Client: This site on a bacterial methionine–tRNA ligase mixes exposed hydrophobic side chains with charges and open backbone groups. How does a nanobody cover the greasy parts without leaving the polar ones short of partners?

The target is: MEFKPEITLKDFEKLDIRVATVLEASVVEGSDKLIRLVFDLGNGVKRQILTGMAKWYSPLDCIGKQTLILANLAPRKMMGLFSEGMLLSVGSDNNSKPILILLEDKVENGEEVH

The starting nanobody is: QVQLQESGGGLVQAGGSLRLSCAASGNFSSIYEMGWYRQAPGKERELVAGIIDGGKTNYADSVKGRFTISRDNAKNTVYLQMNSLKPEDTAVYYCAVVAKLYGGSRYYSVYWGQGTQVTVSS

In silico complex, binder last:
């Protein structure tokens, strides 16, 4: 096992990782890989995120789950839609099921990970 | 645009059975997934079961072995057979449909029914 290069605490603090709940979920026509998720971060704040989970998860599987997102990733265009962050998950590659990171207890949306 | 007609709810004694139905109609070109959510008083809405067009199913752990989801694609109808009902199953049950509309967006959206009450007495 080879770790990534060391970082400082200031480097970690650049990451805006938040608790969020899936409000909306849909599959994207023309893609067998993408699920479109709309996350609630609380206080009327939302994020649309596209994630490559459609082979393993359906839209109805995703709605209502509370998980972790990286909220300050620069938006990326995917299939003509913007992804405004990144869903954090555990998986080795695109050929294995990504494992969602669910919280042990429910917390308020928008809570910061530190 | 999309209309969901739920039926089959009601009052039943513990250990009993009910079958919920939900027929979808409207200006949709295809239905990707159909399913059921429920919301008990004071609790959040939770997935009960879902079924995609290819027949793959998903169930909440609390209902596995007791509930069976099925769908009739010719009638655009989803069914939930609920056996061995418990007082904890008491909730409003909502039909959910993931569908694409004619002339709509490039993605399938979720549409909700108005809900049907299921009450399980002890």
């Amino acid at each position: 096992m080879e770790f990534k290069p060391e970082i400082t605490l200031k480097d970690f603090e650049k990451l805006d990782i938040r608790v969020a709940t899936v409000l909306e979920a849909s599959v994207v026509e023309g893609s067998d890989k993408l699920i479109r998720l709309v996350f609630d971060l609380g206080n009327g704040v939302k994020r649309q995120i596209l994630t490559g989970m459609a082979k393993w998860y359906s839209p109805l599987d995703c709605i209502g789950k509370q998980t972790l997102i990286l909220a300050n990733l620069a938006p990326r265009k995917m299939m003509g839609l913007f992804s405004e962050g990144m869903l954090l998950s555990v998986g080795s590659d695109n050929n294995s099921k990504p494992i969602l990171i669910l919280l042990e207890d429910k917390v308020e949306n928008g809570e910061e990970v530190h | 645009q999309v209309q969901l007609q739920e039926s089959g709810g009601g009052l039943v004694q513990a250990g009993g059975s009910l079958r919920l139905s939900c027929a979808a109609s409207g200006n949709f070109s295809s239905i990707y997934e159909m399913g059921w959510y429920r919301q008990a008083p004071g609790k959040e809405r939770e997935l009960v079961a879902g079924i995609i067009d290819g027949g793959k199913t998903n169930y909440a752990d609390s209902v596995k072995g007791r509930f069976t989801i099925s769908r009739d694609n010719a009638k655009n109808t989803v069914y939930l057979q609920m056996n061995s009902l418990k007082p904890e199953d008491t909730a409003v049950y909502y039909c959910a449909v993931v569908a694409k509309l004619y002339g709509g967006s490039r993605y399938y959206s979720v549409y909700w029914g108005q809900g049907t009450q299921v009450t399980v007495s002890s």

Consultant: Its CDR1, framework and CDR3 surround a helical patch containing target P59, L60 and I63, while CDR3 also runs along target S26 to E29. Numbering is sequential along each chain, without an antibody scheme. All structures here are computed, and every verdict on binding is a prediction drawn from the modeled interface. Each step is compared with the best design so far.

Client: What happens with G35L in CDR1, plus R106I and Y108G in CDR3?

Consultant: The combination is predicted to be very harmful, leaving no reliable pose. Originally, binder G35 grazes target L60, R106 hydrogen-bonds to the backbone of target E29, M79 and G80, and Y108 pairs with the strand at target S26 and V27. Crowding or a looser loop could be responsible, but the substitutions cannot be separated.

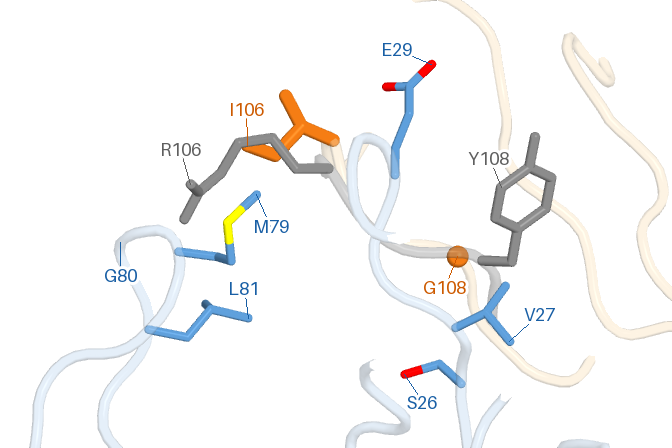
R106I and Y108G, laid onto the earlier pose near target V27, E29 and G80, with old side chains gray, new ones orange and target residues blue. Here and below, any dashes link polar atoms that lie close in one sampled model; the description keeps to bonds found in a majority of the models.

Client: And Y32W, in CDR1?

Consultant: It is predicted to be strongly harmful. Tyrosine rests against target V27 and P59, whereas tryptophan keeps only V27, and binder E33 loses its hydrogen bond to the target L60 backbone. The larger ring apparently fits poorly.

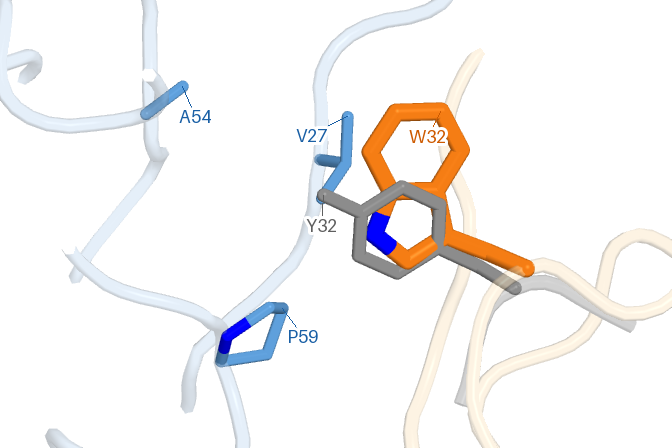
Y32W beside target V27, A54 and P59.

Client: What about E33L, next door?

Consultant: This is predicted to be very harmful, with no dependable placement. The glutamate lies against target L60 and hydrogen-bonds to its backbone and to target S58. Leucine's side chain cannot form those bonds, which probably explains the loss.

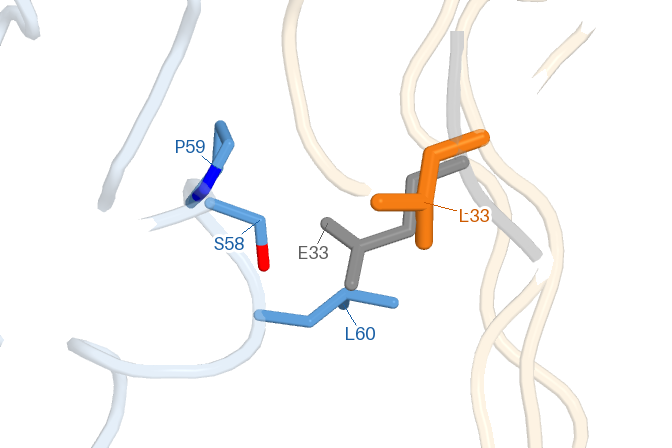
E33L beside target S58, P59 and L60.

Client: How does D53N in CDR2 fare?

Consultant: It is predicted to be harmless, with no real gain. Neither side chain touches the target consistently, so the charge seems unimportant, although binder Y108 loses its backbone bond to target S26. The starting design stays.

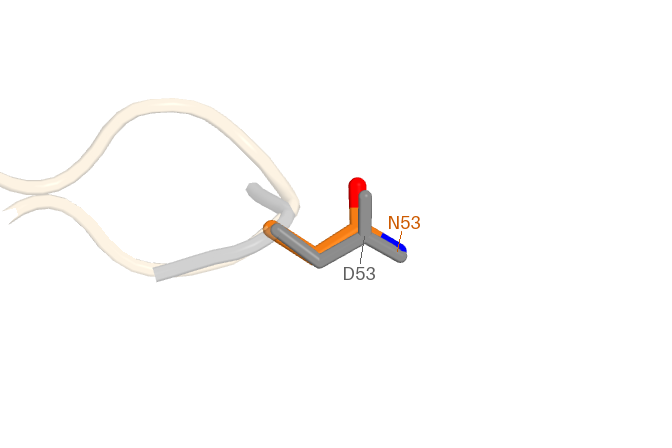
D53N, with no target residue close enough to draw.

Client: Suppose we combine S30K, I52S and V110T, one in each CDR?

Consultant: Together they are predicted to be severely harmful, and the pose becomes uncertain. Binder S30 has no steady contact and I52 only brushes target S58, but V110 sits against target L60 and I63. A hydroxyl may be unwelcome on that greasy surface, though nothing isolates it.

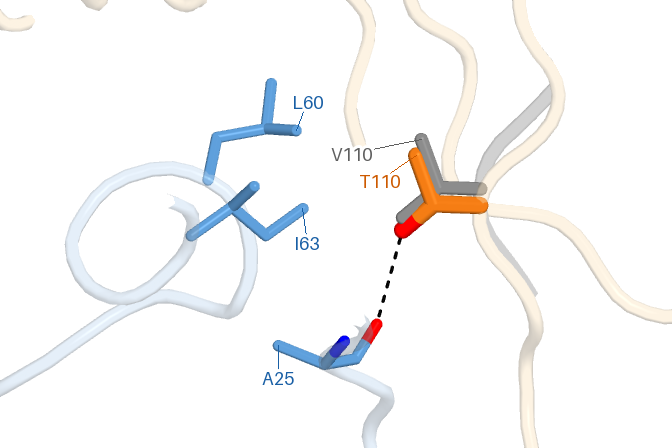
V110T near target A25, L60 and I63.

Client: What of V98L, R106L and Y107K, all in CDR3?

Consultant: That set is predicted to be very harmful. Binder residue 98 keeps target P59 but trades L60 for S26. L106 loses the arginine's hydrogen bonds, and K107 gives up the tyrosine's packing on target S26, R36 and L81. Binder Y37 and A96 also slip off L60, so the damage looks widespread.

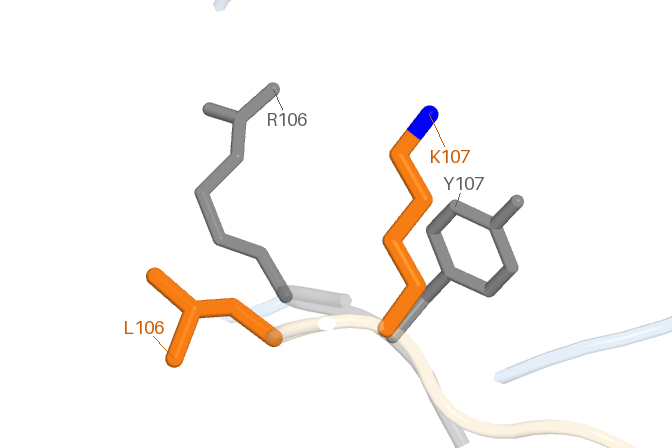
R106L and Y107K, with the old binder laid onto the new pose and no target residue close enough to draw.

Client: Back in CDR1, what does Y32R do?

Consultant: Arginine is predicted to be harmful. Like tryptophan, it keeps target V27 but loses P59, and binder E33's bond to the L60 backbone goes too. A flexible, charged chain seems a poor replacement for the ring.

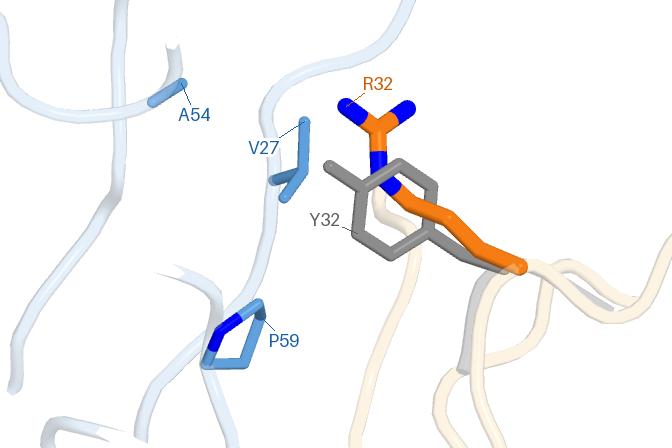
Y32R beside target V27, A54 and P59.

Client: And N58G in CDR2, with A96F and V110A in CDR3?

Consultant: The trio is predicted to be highly harmful, giving no convincing pose. Binder N58 normally hydrogen-bonds to target D61, while A96 and V110 flank target L60. A lost bond, crowding by phenylalanine and a gap left by alanine could each contribute.

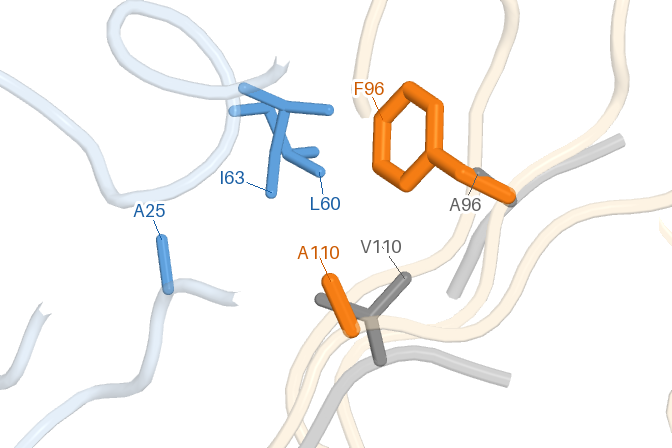
V110A and A96F near target A25, L60 and I63.

Client: How about Y32V?

Consultant: Valine is predicted to be very harmful, and the complex has no trustworthy pose. It is probably too short to span target V27 and P59. With tryptophan and arginine, this suggests that tyrosine's particular shape matters.

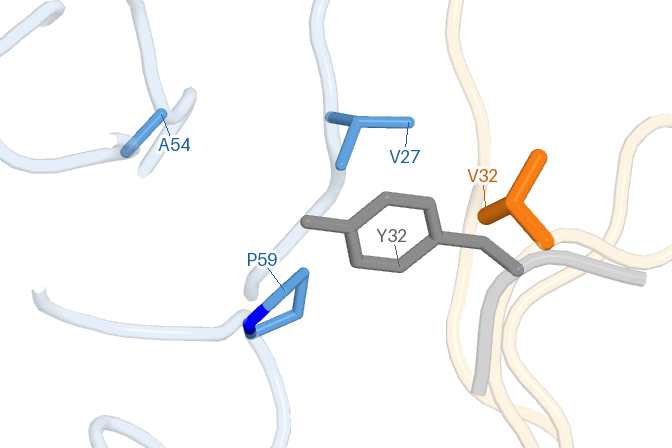
Y32V beside target V27, A54 and P59.

Client: And E33W?

Consultant: It is predicted to be severely harmful, again without a settled pose. Tryptophan, like leucine, removes the carboxylate, so hydrophobic surface apparently cannot replace the hydrogen bonds to target S58 and L60.

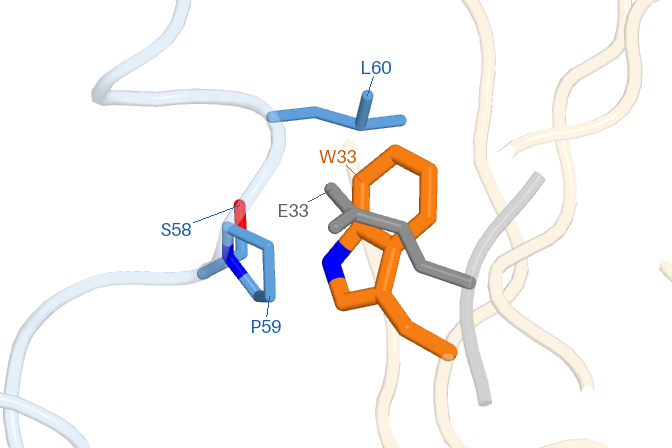
E33W beside target S58, P59 and L60.

Client: What comes of G54N and K56R in CDR2, with R106K in CDR3?

Consultant: These are predicted to be helpful, and all three enter the best design so far. Binder K56 only skims target K55 and W56, whereas arginine hydrogen-bonds to the backbone of target A54 and K55. Binder residue 54 still has no steady contact, and K106 touches the target more lightly than arginine does. The new bonds plausibly explain the gain, but no substitution can claim it alone.

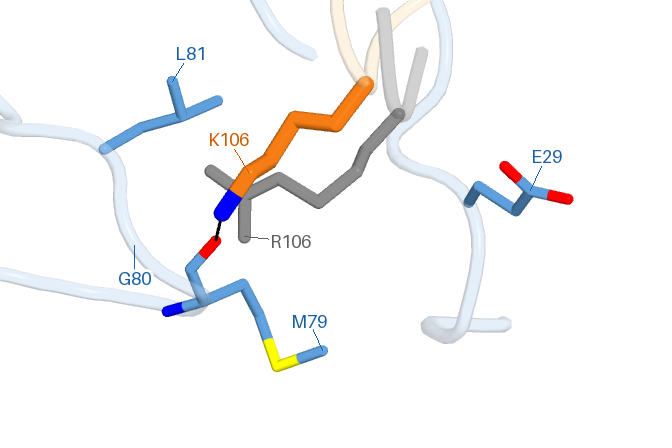
R106K near target E29, M79, G80 and L81.

Client: On that background, what about G35S, I52R and A96P?

Consultant: They are predicted to be harmful. Binder S35 still grazes target L60, P96 still packs against it, and R52 brushes target A54 instead of S58. Although CDR3 gains contacts, binder Y32 loses target P59 and E33 loses its hold on L60, which may outweigh them.

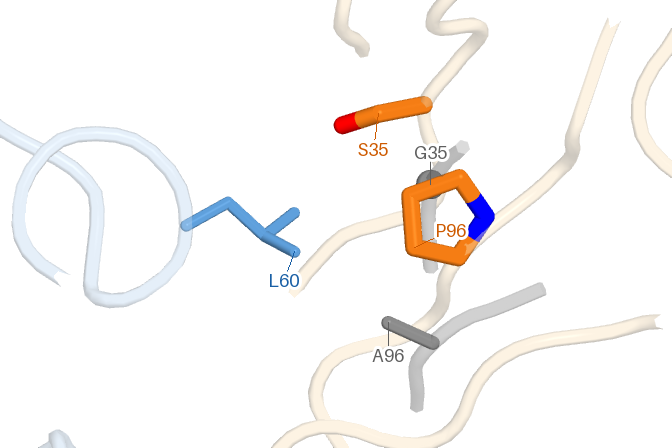
A96P and G35S beside target L60.

Client: And G35S alone?

Consultant: By itself it is predicted to be very harmful, with no reliable pose. Glycine's faint contact with target L60 may mean there is little room for a side chain. The contacts do not explain why serine costs less in the preceding combination.

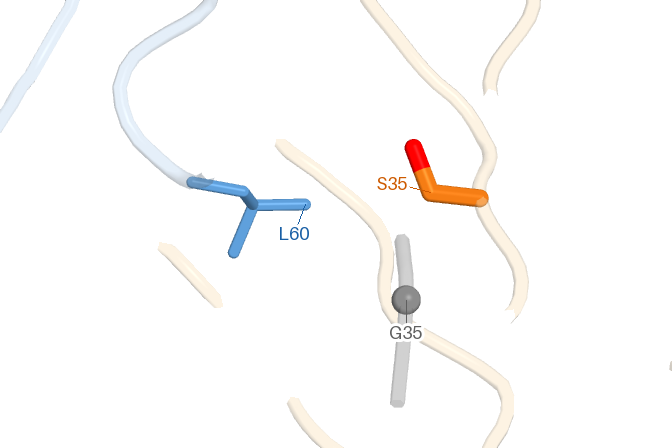
G35S beside target L60.

Client: What does Y107W do in CDR3?

Consultant: It is predicted to be harmless, leaving the best design so far unchanged. Tryptophan keeps the packing on target R36 and L81 but lacks tyrosine's hydrogen bond to R36. An aromatic face seems to matter more than that bond.

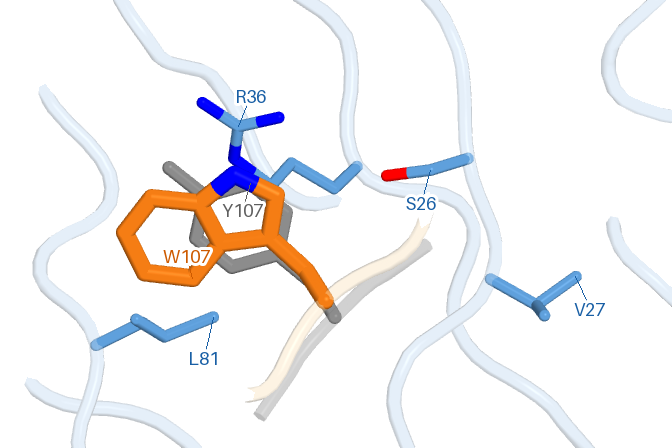
Y107W among target S26, V27, R36 and L81.

Client: And V110I, further along that loop?

Consultant: Isoleucine is predicted to be helpful and is carried forward. In this background valine packs only on target I63, while isoleucine reaches P59, L60 and I63. The extra carbon probably fills out the hydrophobic contact, even though binder E33 now lies near the like charge of target D61.

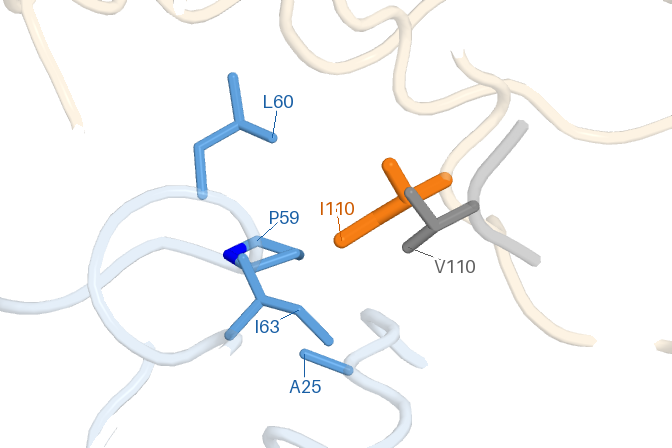
V110I among target A25, P59, L60 and I63.

Client: How do N58G, Y107E and Y108V fare together?

Consultant: They are predicted to be strongly harmful. Binder G58 loses the bond to target D61, and E107 loses the ring's contacts with target S26, R36 and L81. Binder V108 still touches target V27, but its backbone bonds to R36 instead, suggesting a shifted loop. The blame cannot be divided.

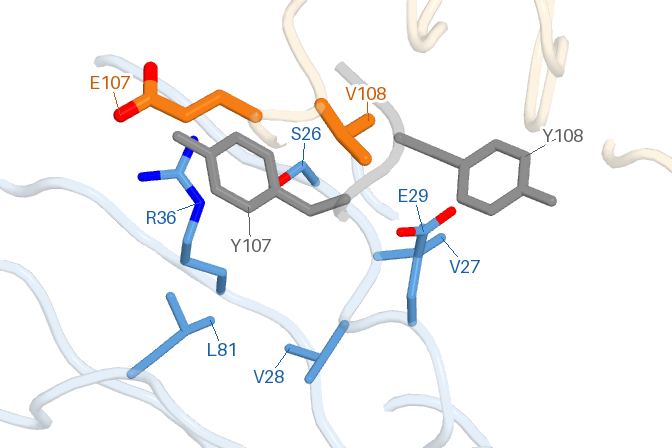
Y108V and Y107E near target S26, V27, R36 and L81.

Client: What about S105P, also in CDR3?

Consultant: Proline is predicted to be helpful and joins the best design so far. Neither residue contacts the target steadily. Binder Y108 regains its backbone bond to target S26, while binder K106 loses contacts with target M79 and L81. Proline may stiffen the loop in a useful shape, but the contacts alone do not settle that.

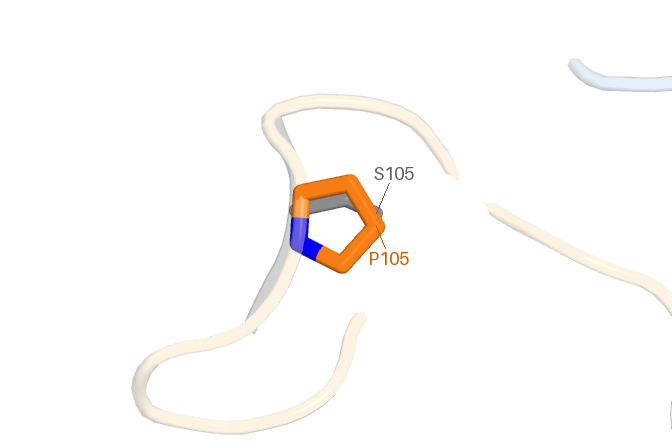
S105P, with no target residue close enough to draw.

Client: And Y107Q?

Consultant: This one is predicted to be very harmful. Glutamine keeps target L81 but loses the packing on S26 and R36, along with the hydrogen bond to R36. Since tryptophan is tolerated, the missing ring is the likely cause.

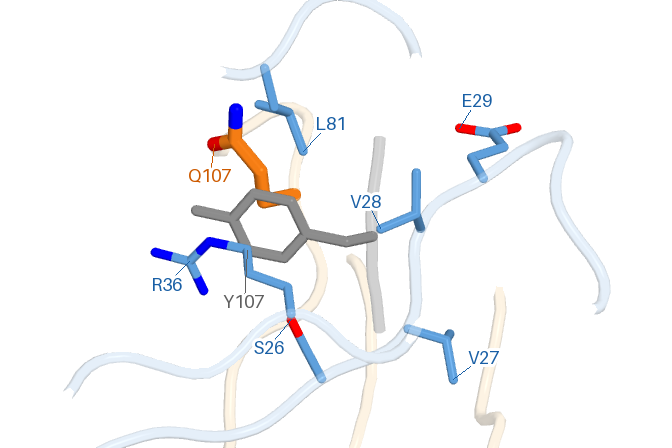
Y107Q among target S26, V27, R36 and L81.

Client: What happens with R56F in CDR2?

Consultant: Phenylalanine is predicted to be harmful. Arginine hydrogen-bonds to the target K55 backbone, whereas the ring has no donor and finds no steady contact. That supports a role for arginine in the earlier gain.

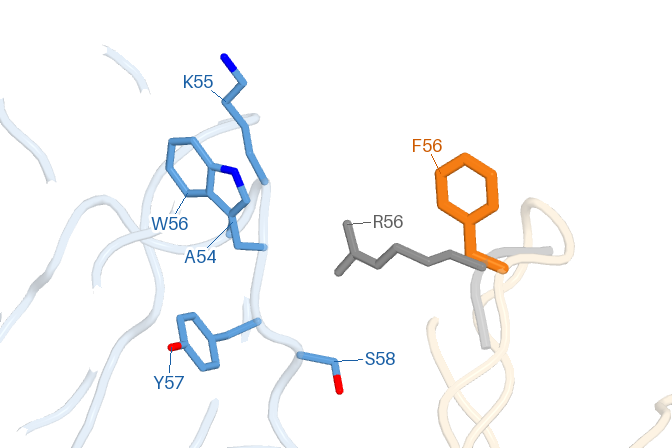
R56F near target A54, K55 and W56.

Client: Which design comes out best overall?

Consultant: The one carrying G54N, K56R, S105P, R106K and V110I. It has a confidently modeled interface and is predicted to bind far better than the start.

Its sequence is: QVQLQESGGGLVQAGGSLRLSCAASGNFSSIYEMGWYRQAPGKERELVAGIIDNGRTNYADSVKGRFTISRDNAKNTVYLQMNSLKPEDTAVYYCAVVAKLYGGPKYYSIYWGQGTQVTVSS

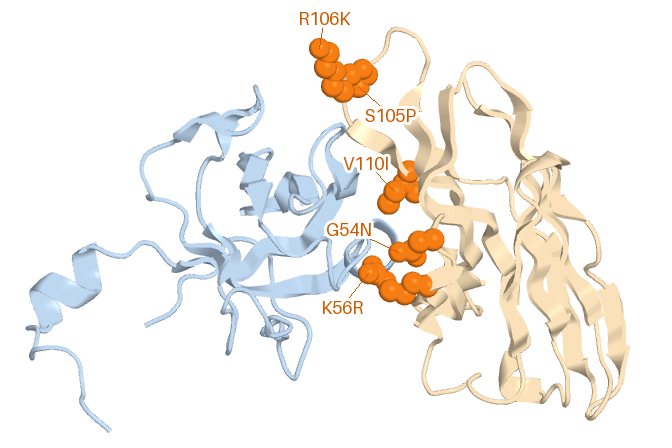
The final complex, with the target pale blue, the binder pale orange and the changed side chains as orange spheres.

Client: So what does this target want from a binder?

Consultant: The predictions favor close hydrophobic packing around target P59, L60 and I63, from binder I110 alongside Y37, L47, A96 and V98, with glycine kept at 35. They favor binder Y32 across target V27 and P59, an aromatic ring at 107 against target R36 and L81, and proline at 105, with Y108 pairing along the target strand.

Polar partners complete the interface: binder E33 for target S58 and the L60 backbone, and binder R56 for the target K55 backbone. Binder N58 also bonds to target D61, while binder E44 and K100 form salt bridges with target K106 and E29, though none of these three is tested alone. The predictions argue against swapping E33 or R56 for hydrophobic residues, resizing Y32, adding a side chain at 35, or replacing the ring at 107 with a flexible polar chain.